# Designing a minibinder against a Plesiocystis pacifica thiol-disulfide oxidoreductase

The target is a thiol-disulfide oxidoreductase from Plesiocystis pacifica, or possibly one domain of it.

Target sequence: MGELAALPEPTYIPEKSCRQDFALGEPVKPFRLARVDGQAAIAPEGYRGRVMLLNFWGTWCKPCLEELPKFDALYRRYHESGLTLVAVATDEDAAPVEAFINEHKLAARVALGGEDAAGAYERPSFPFSLVVDGEGTIVATYEFVDETCLGELEQTLRTELAKL

Starting minibinder, 69 residues: QRPPLTEAEIREAARGFSSPREFRRFFKREFIALQERYGDAEDFDERVREFRRRFRGAFRAFLARRRRQ

A model of the two together, with the target as the first chain:
């Protein structure tokens, strides 16, 4: 890992919080899933020393499609400061996932086959997301993050990135 | 026009499910229907929050029933 860049200025103003309270303080649950782009499989332990925004979604889920490009923009803004974005698709077929990635030019690491990995968190609904610190601990959790909650999410990411 | 499922109705439908995976499939079907009907409505976000709240409550009841069996 090279030297991390200083934090850029924030994009959003923290106004409201969409934080949830599941799984806080627990280690991120293990999984090993194929990447949609055919690169090395995604597993959470490969991102120790970085802050991970771990998102569970599906192309059938309109709120998922609304939030993910916004998370991708945060990833692009903060990746040199140590942010990783992992988006775990729960779709049965890869083609709709590939189409969405190409349409939006997503830079996120996108995993396939995520139904069981998502199910391990015992959430019946999508989307949901976790902020995982550099030691692999879940420090924040979210369901749908609309425009009013992006500022708090960004602030949470910046707080954890400053600790790296 | 049929009113949205209540938490009690979701619990009753789930009595026939044998696994958490079946419950998640039911969530998916009902969520797609909600989106088809209300996806362009001004109050869609509120409908999604309520829908998720009801399903979360029913899922906890489903898991509790499985432990007793």
């Amino acid at each position: 890992m090279g030297e991390l860049a200083a934090l850029p200025e924030p994009t959003y103003i923290p106004e409201k919080s969409c934080r949830q309270d599941f799984a806080l303080g627990e280690p991120v649950k293990p999984f090993r899933l194929a990447r949609v782009d055919g690169q090395a499989a995604i597993a959470p332990e490969g991102y120790r020393g970085r802050v991970m925004l771990l998102n569970f979604w599906g192309t059938w889920c309109k709120p998922c499609l609304e939030e993910l490009p916004k998370f991708d923009a945060l990833y692009r803004r903060y990746h040199e400061s140590g942010l990783t974005l992992v988006a775990v698709a729960t779709d049965e077929d890869a083609a709709p996932v590939e189409a969405f990635i190409n349409e939006h030019k997503l830079a996120a690491r996108v995993a396939l086959g995520g139904e069981d990995a998502a199910g391990a968190y015992e959430r019946p609904s999508f989307p949901f997301s976790l902020v995982v610190d550099g030691e692999g601990t879940i420090v924040a959790t979210y369901e749908f993050v609309d425009e009013t909650c992006l500022g708090e999410l960004e602030q949470t990411l910046r707080t954890e990135l400053a600790k790296l | 026009q049929r009113p949205p499922l209540t938490e009690a109705e979701i619990r009753e439908a789930a009595r026939g499910f044998s696994s958490p995976r079946e419950f998640r499939r039911f969530f998916k079907r009902e969520f797609i229907a909600l989106q088809e009907r209300y996806g362009d409505a001004e109050d869609f976000d509120e409908r999604v929050r309520e829908f998720r709240r009801r399903f979360r409550g029913a899922f906890r009841a489903f898991l509790a029933r499985r432990r007793r069996q």

The site on the target spans Trp60 to Pro63, Glu115, the Glu122 to Phe126 loop, and the stretch from Glu143 to Asp146. Binder helices 2 and 3 lie across it. All structures and binding outcomes here are computed, not measured.

Each candidate makes swaps in the parent sequence, meaning the best binder so far, and replaces it only if predicted to bind better.

## Helix 2, Trp60 and the Pro124 loop

The first candidate combines R24K and R56K, and predicted binding deteriorates. In the parent, binder Arg24 forms a salt bridge with target Glu115, and binder Arg56 forms one with target Glu143. The candidate has no reliable docked structure. Lysine keeps the charge, so arginine's reach or forked hydrogen-bonding tip may matter at one or both positions.

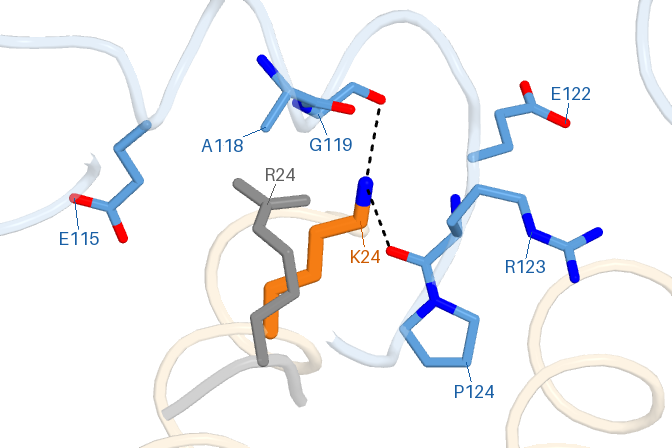
R24K near target Glu115 and Pro124, with the old side chain gray, the new one orange and target residues blue. The close-ups each come from a single predicted structure, whose polar contacts are dashed; the description keeps to bonds found in a majority of the models.

Per the model, F27Y with K28L probably lowers affinity. Binder Phe27 rests against target Trp60, Pro124 and Ser125, and binder Lys28 lies along the same tryptophan. No dependable placement emerges after the swaps. Tyrosine's hydroxyl may lack a partner here, or branched leucine may follow the ring less well than lysine's flexible chain.

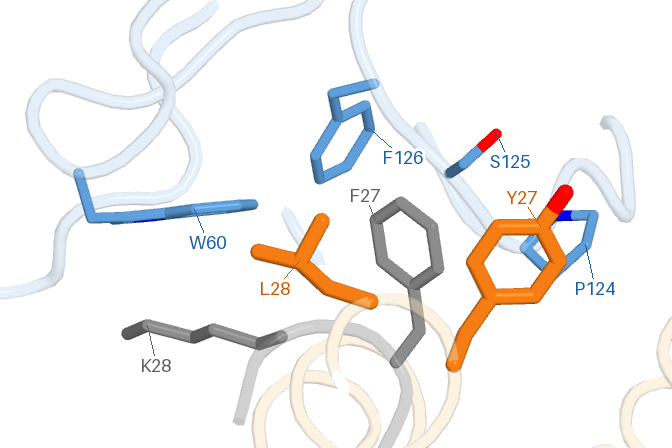
F27Y and K28L with target Trp60, Pro124, Ser125 and Phe126.

For K28R with F31K, predicted affinity is compromised, and the binder's position becomes uncertain. Binder Phe31 covers target Trp60, Cys61 and Pro63 in the parent. Putting a charge on that nonpolar patch is a plausible cost, though the accompanying arginine beside target Trp60 could contribute.

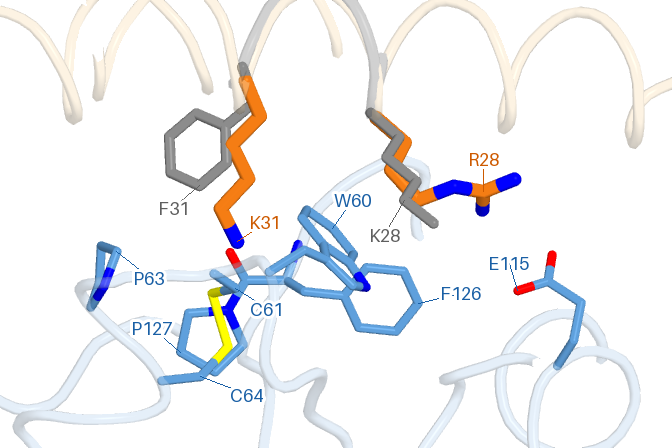
F31K and K28R, overlaid on the parent's pose, near target Trp60, Cys61 and Pro63.

With K28V and Q35Y, modelled binding falls below the parent's and no clear docking remains. Binder Gln35 hydrogen-bonds to the backbone of target Trp60 and Lys62, an arrangement that a rigid tyrosine is unlikely to copy. Valine also offers target Trp60 a shorter chain than lysine does.

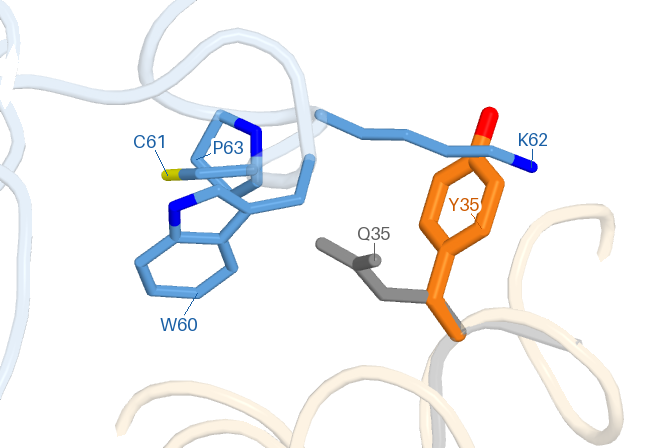
Q35Y, overlaid on the parent's pose, beside target Trp60 to Pro63.

K28Y with F59H is expected to lower affinity sharply. The swaps alter the binder's contact with target Trp60 and the phenyl ring that rests on target Glu122 and Pro124. Histidine is smaller and more polar, which may suit the proline poorly, but the complex is too uncertain to show this.

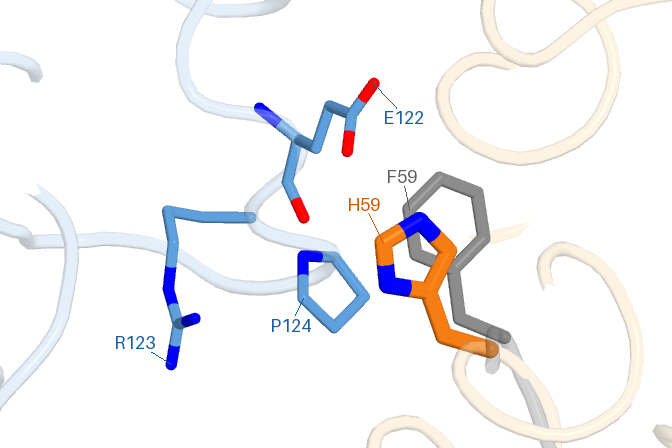
F59H with target Glu122, Arg123 and Pro124.

Pairing R24K with F27M gives weaker predicted affinity and no trustworthy arrangement. The binder's salt bridge to target Glu115 would depend on lysine, while flexible methionine replaces the flat ring between target Trp60 and Pro124. Conserving charge and hydrophobicity is apparently not enough for this pair.

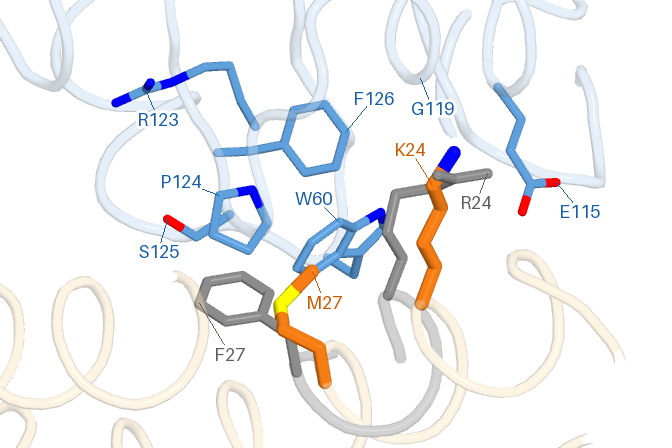
F27M and R24K among target Trp60, Glu115, Pro124 and Ser125.

## Helix 3 from Glu122 to Asp146

For R52A with F59I, computed binding deteriorates and the docking is unresolved. Alanine cannot make binder Arg52's hydrogen bond to the backbone of target Phe126, and isoleucine offers target Pro124 no aromatic face. Both swaps shrink side chains, so lost coverage may be responsible.

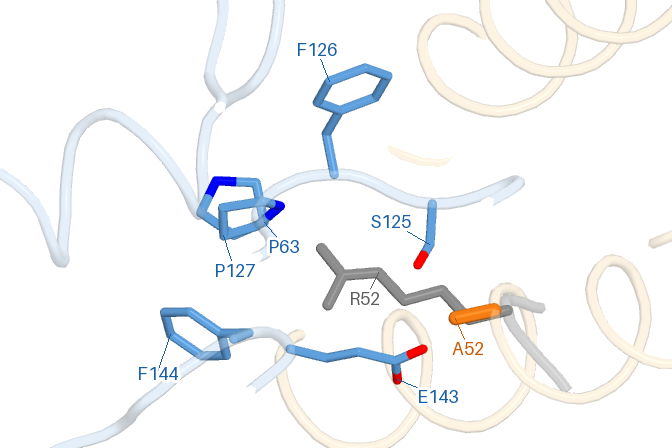
R52A near target Phe126, Glu143 and Phe144.

Per the model, I32H with R52L probably weakens binding greatly. Binder Ile32, a nonpolar neighbor of target Trp60, becomes polar, and leucine cannot keep the hydrogen bond to target Phe126. With no reliable complex to inspect, the two effects cannot be separated.

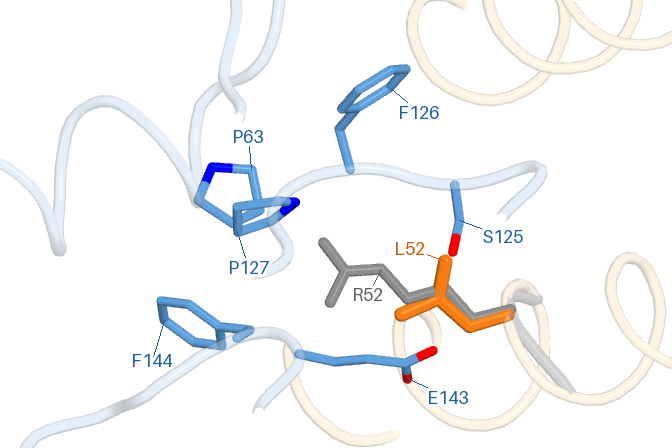
R52L, overlaid on the parent's pose, near target Phe126, Glu143 and Phe144.

Predicted affinity for R56S with F59K is compromised, and the binder finds no convincing position. Serine gives up the salt bridge to target Glu143. Lysine could in principle pair with target Glu122, but it removes the ring over target Pro124 and brings positive charge near target Arg123.

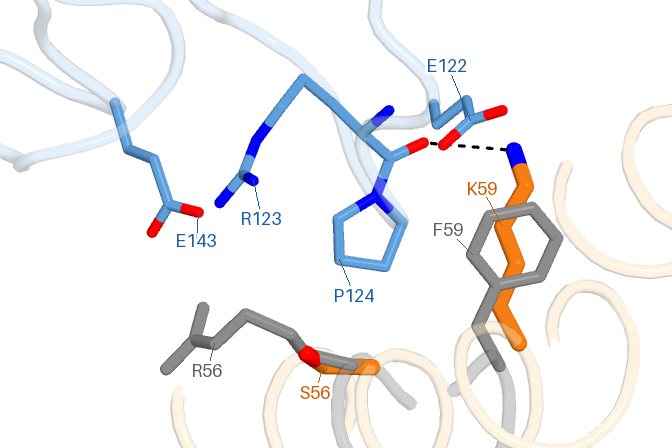
F59K and R56S with target Glu122, Arg123, Pro124 and Glu143.

With R24K and R52L, modelled binding drops far below the parent's, again without a dependable placement. The binder loses two arginines, one paired with target Glu115 and one bonded to the backbone of target Phe126. All three candidates containing R24K fare worse, although each has a second swap.

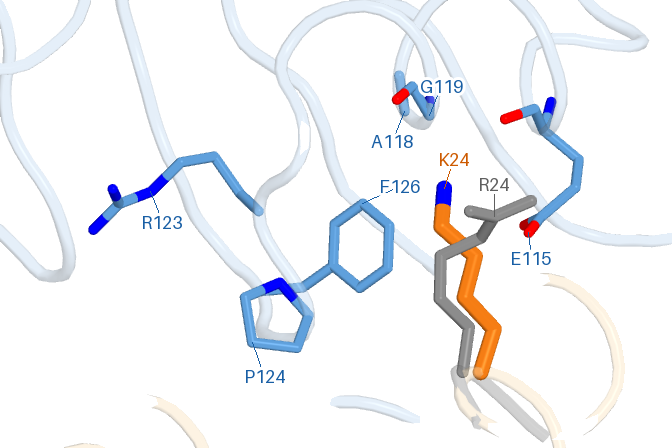
R24K, overlaid on the parent's pose, near target Glu115, Pro124 and Phe126.

D45S with R52L is expected to boost affinity greatly, and this candidate becomes the parent sequence. Binder Asp45 sits close to the like charge of target Asp146, whereas neutral Ser45 only grazes target Phe144 and Asp146. Binder Leu52 trades the backbone hydrogen bond for contact with target Glu143. Helix 2 gains contacts too: binder Arg24 with target Pro124, binder Phe27 with target Phe126, and binder Gln35 with target Cys61.

Since R52L also appears in two much poorer candidates, its effect must be read alongside its partner swap. Relief of repulsion at position 45 is a reasonable explanation for the gain, but D45S is never tried alone.

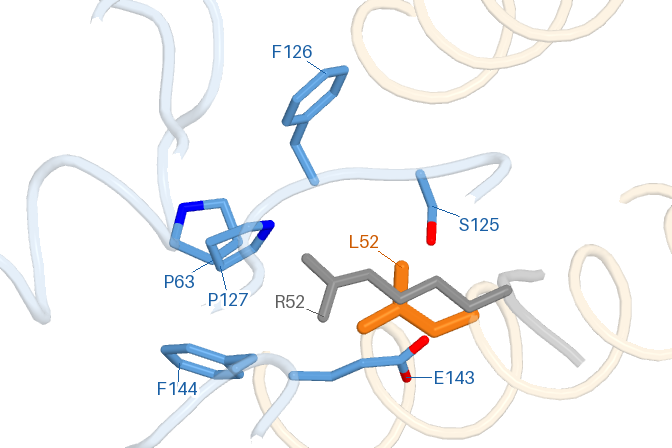
R52L with target Phe126, Glu143 and Phe144.

## Around Trp60, Cys61 and Lys62

For F31T with Q35R, predicted affinity is severely compromised relative to the new parent, and the docking becomes unclear. Threonine is probably too small to cover target Trp60, Cys61 and Pro63. Arginine replaces the binder's backbone-bonding glutamine with a positive charge beside target Lys62.

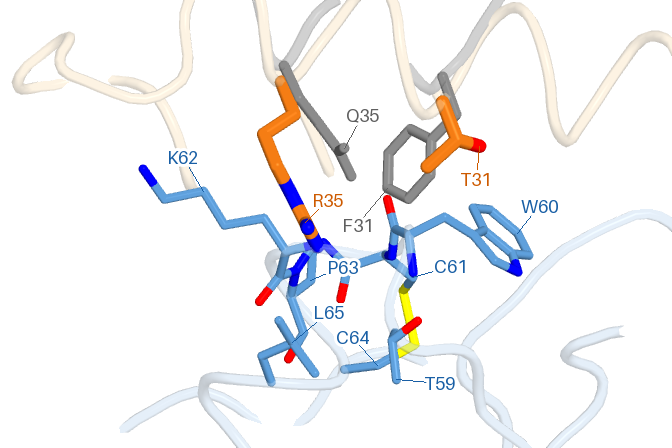
Q35R and F31T, overlaid on the parent's pose, near target Trp60 to Pro63.

With Q35W and F59W, computed binding deteriorates steeply. The parent fits a slim amide against target Trp60 to Lys62 and a single ring against target Glu122 to Pro124. Tryptophan may crowd either spot, though no structure is firm enough to confirm a clash.

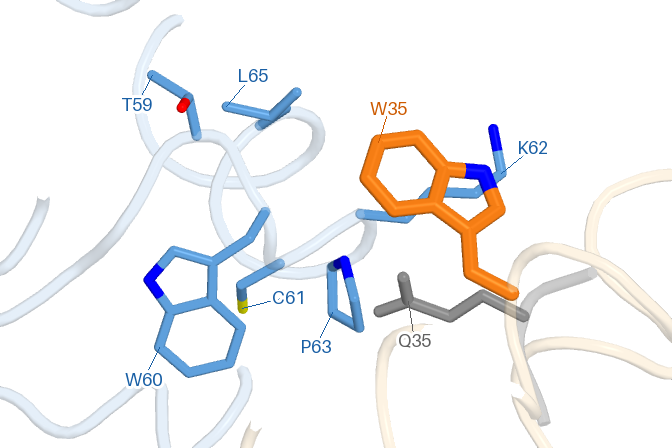
Q35W beside target Trp60, Cys61, Lys62 and Pro63.

Per the model, K28Y with Q35M probably lowers affinity by a wide margin, leaving the binder's placement in doubt. Tyrosine adds bulk beside target Trp60. Methionine is close to glutamine in size but lacks its amide, which suggests that the hydrogen bonds to the target backbone matter.

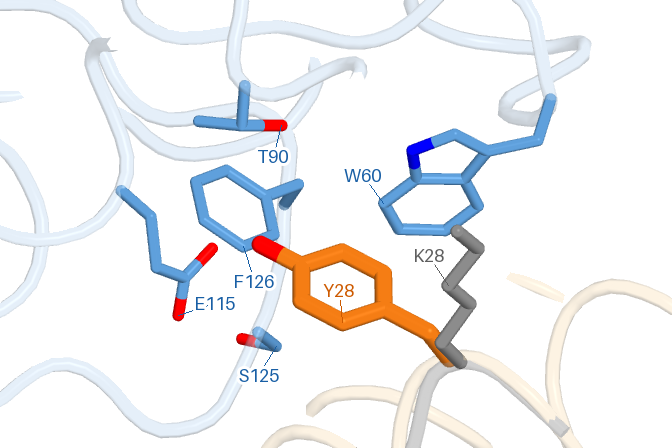
K28Y, overlaid on the parent's pose, near target Trp60.

## Helix 3 over Phe144 and the Pro124 loop

Predicted affinity for R49H with F59Y is essentially unaltered, so the parent stays. Binder His49 exchanges arginine's salt bridge to target Asp146 for a hydrogen bond, and lies against that residue and target Phe144. Binder Tyr59 keeps phenylalanine's contacts with target Glu122, Arg123 and Pro124. Both swaps may be tolerated, or their effects may cancel.

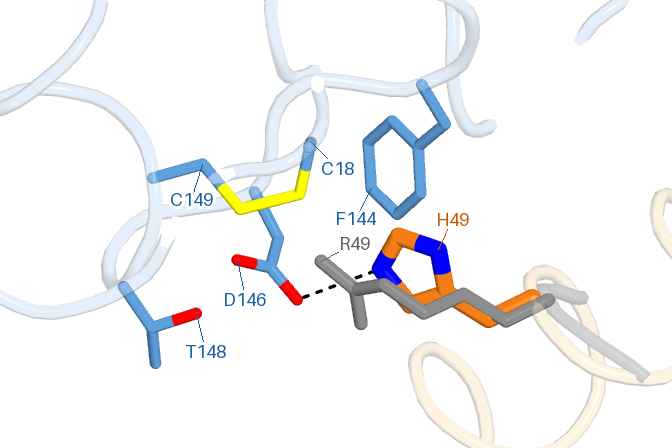
R49H with target Phe144 and Asp146.

With V48Y and R56Q, modelled binding is far weaker. Binder Tyr48 keeps valine's contacts with target Pro63 and Phe144 and adds a hydrogen bond to the backbone of target Phe126. Binder Gln56 touches target Pro124 and bonds to the backbone of target Glu122, but the salt bridge to target Glu143 is gone.

On helix 2, binder Arg24 shifts from target Pro124 toward Glu115, while binder Phe27 and Ile32 lose target Phe126 and Trp60, respectively. The new hydrogen bonds apparently do not repay these losses.

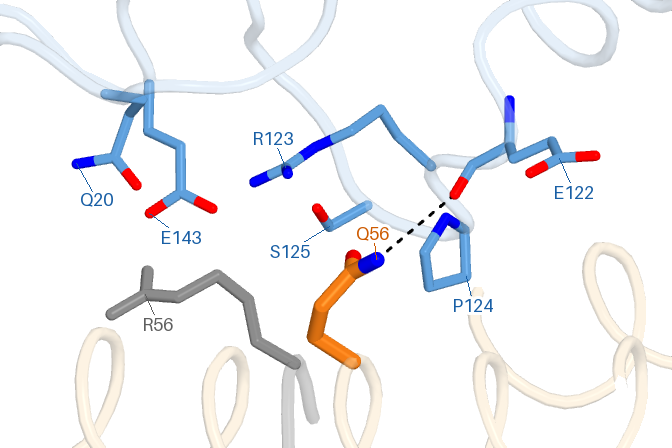
R56Q with target Glu122, Pro124 and Glu143.

## The charged edges of the interface

R21N with R24I is expected to reduce affinity heavily. Binder Arg21 touches target Glu115 and pairs with target Asp116, whereas asparagine makes no lasting contact. Binder Ile24 still meets target Pro124 but cannot bridge to target Glu115, and binder Arg56 lies less closely against target Glu143. Leaving the acidic patch without either positive partner is the likely cost.

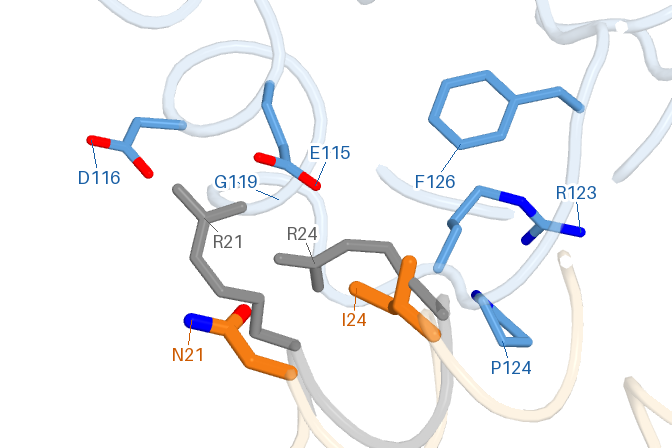
R24I and R21N near target Glu115, Asp116 and Pro124.

For R49H with R53A, predicted affinity is improved, and both swaps enter the parent sequence. Binder His49 again replaces the salt bridge with a hydrogen bond to target Asp146 and leans on target Phe144. Neither arginine nor alanine at binder position 53 steadily touches the target, so contacts do not explain why this pairing outperforms the one with F59Y. Alanine might favor the helix, or the earlier tyrosine might have masked a benefit from histidine.

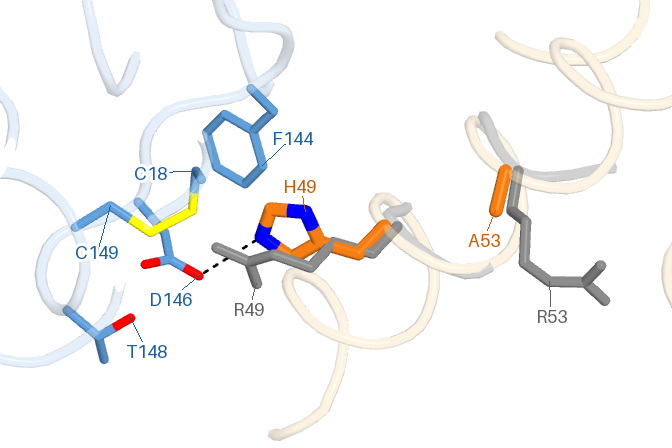
R49H and R53A with target Phe144 and Asp146.

With K28P and G39A, computed binding deteriorates sharply. Binder Pro28 still touches target Trp60, but proline tends to bend a helix. In the following binder loop, Gly39's backbone hydrogen bond to target Lys62 gives way to a glancing contact, and Asp40 loses its salt bridge to that lysine.

Binder Phe27 also leaves target Pro124, while binder Arg24, Phe31 and Gln35 gain contacts with target Gly119, Trp60 and Pro63, respectively. Backbone distortion from either swap could account for this reshuffling.

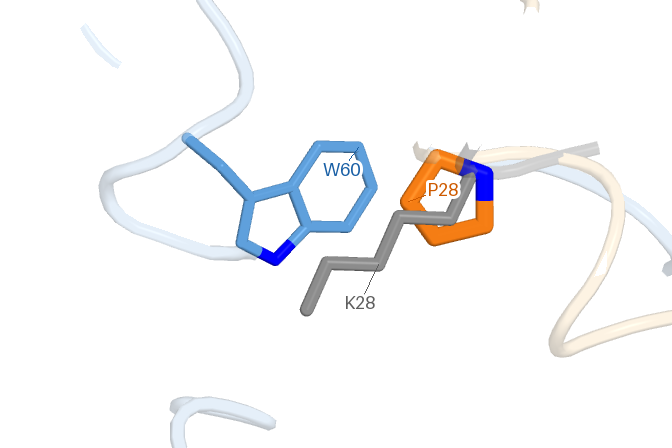
K28P beside target Trp60.

## The whole interface

The best design carries D45S, R49H, R52L and R53A, all on helix 3. It is predicted to bind far better than the starting design, with a confidently modelled interface.

Final sequence: QRPPLTEAEIREAARGFSSPREFRRFFKREFIALQERYGDAEDFSERVHEFLARFRGAFRAFLARRRRQ

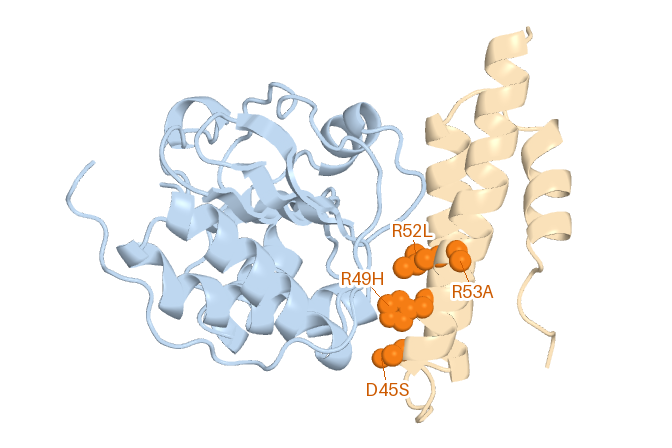
The final complex, with the target pale blue, the binder pale orange and side chains that differ from the start as orange spheres.

## What this target wants from a binder

The predictions favor an aromatic core, with binder Phe27 and Phe31 over the target's Trp60 to Pro63 region, and binder Phe23, Phe27 and Phe59 around target Pro124. Tyrosine appears acceptable at position 59. Binder Lys28 lies along target Trp60, while binder Phe44 and Val48 cover target Pro63.

Around this core, they favor specific polar partners: binder Arg24 for target Glu115, and binder Arg56 for target Glu143 and Gln20. Target Lys62 is met by the binder's Gln35 amide, Gly39 backbone and Asp40 carboxylate. Near target Glu143 to Asp146, the preferred binder combination is small, neutral Ser45, hydrogen-bonding His49 and nonpolar Leu52, with Ala53 off the interface.

The predictions argue against an acid facing target Asp146, small or charged replacements for the core rings, loss of the Gln35 amide or of Arg24 and Arg56, and backbone changes in helix 2 or its following loop. Because every candidate pairs two swaps, these preferences are firmer for combinations than for single residues.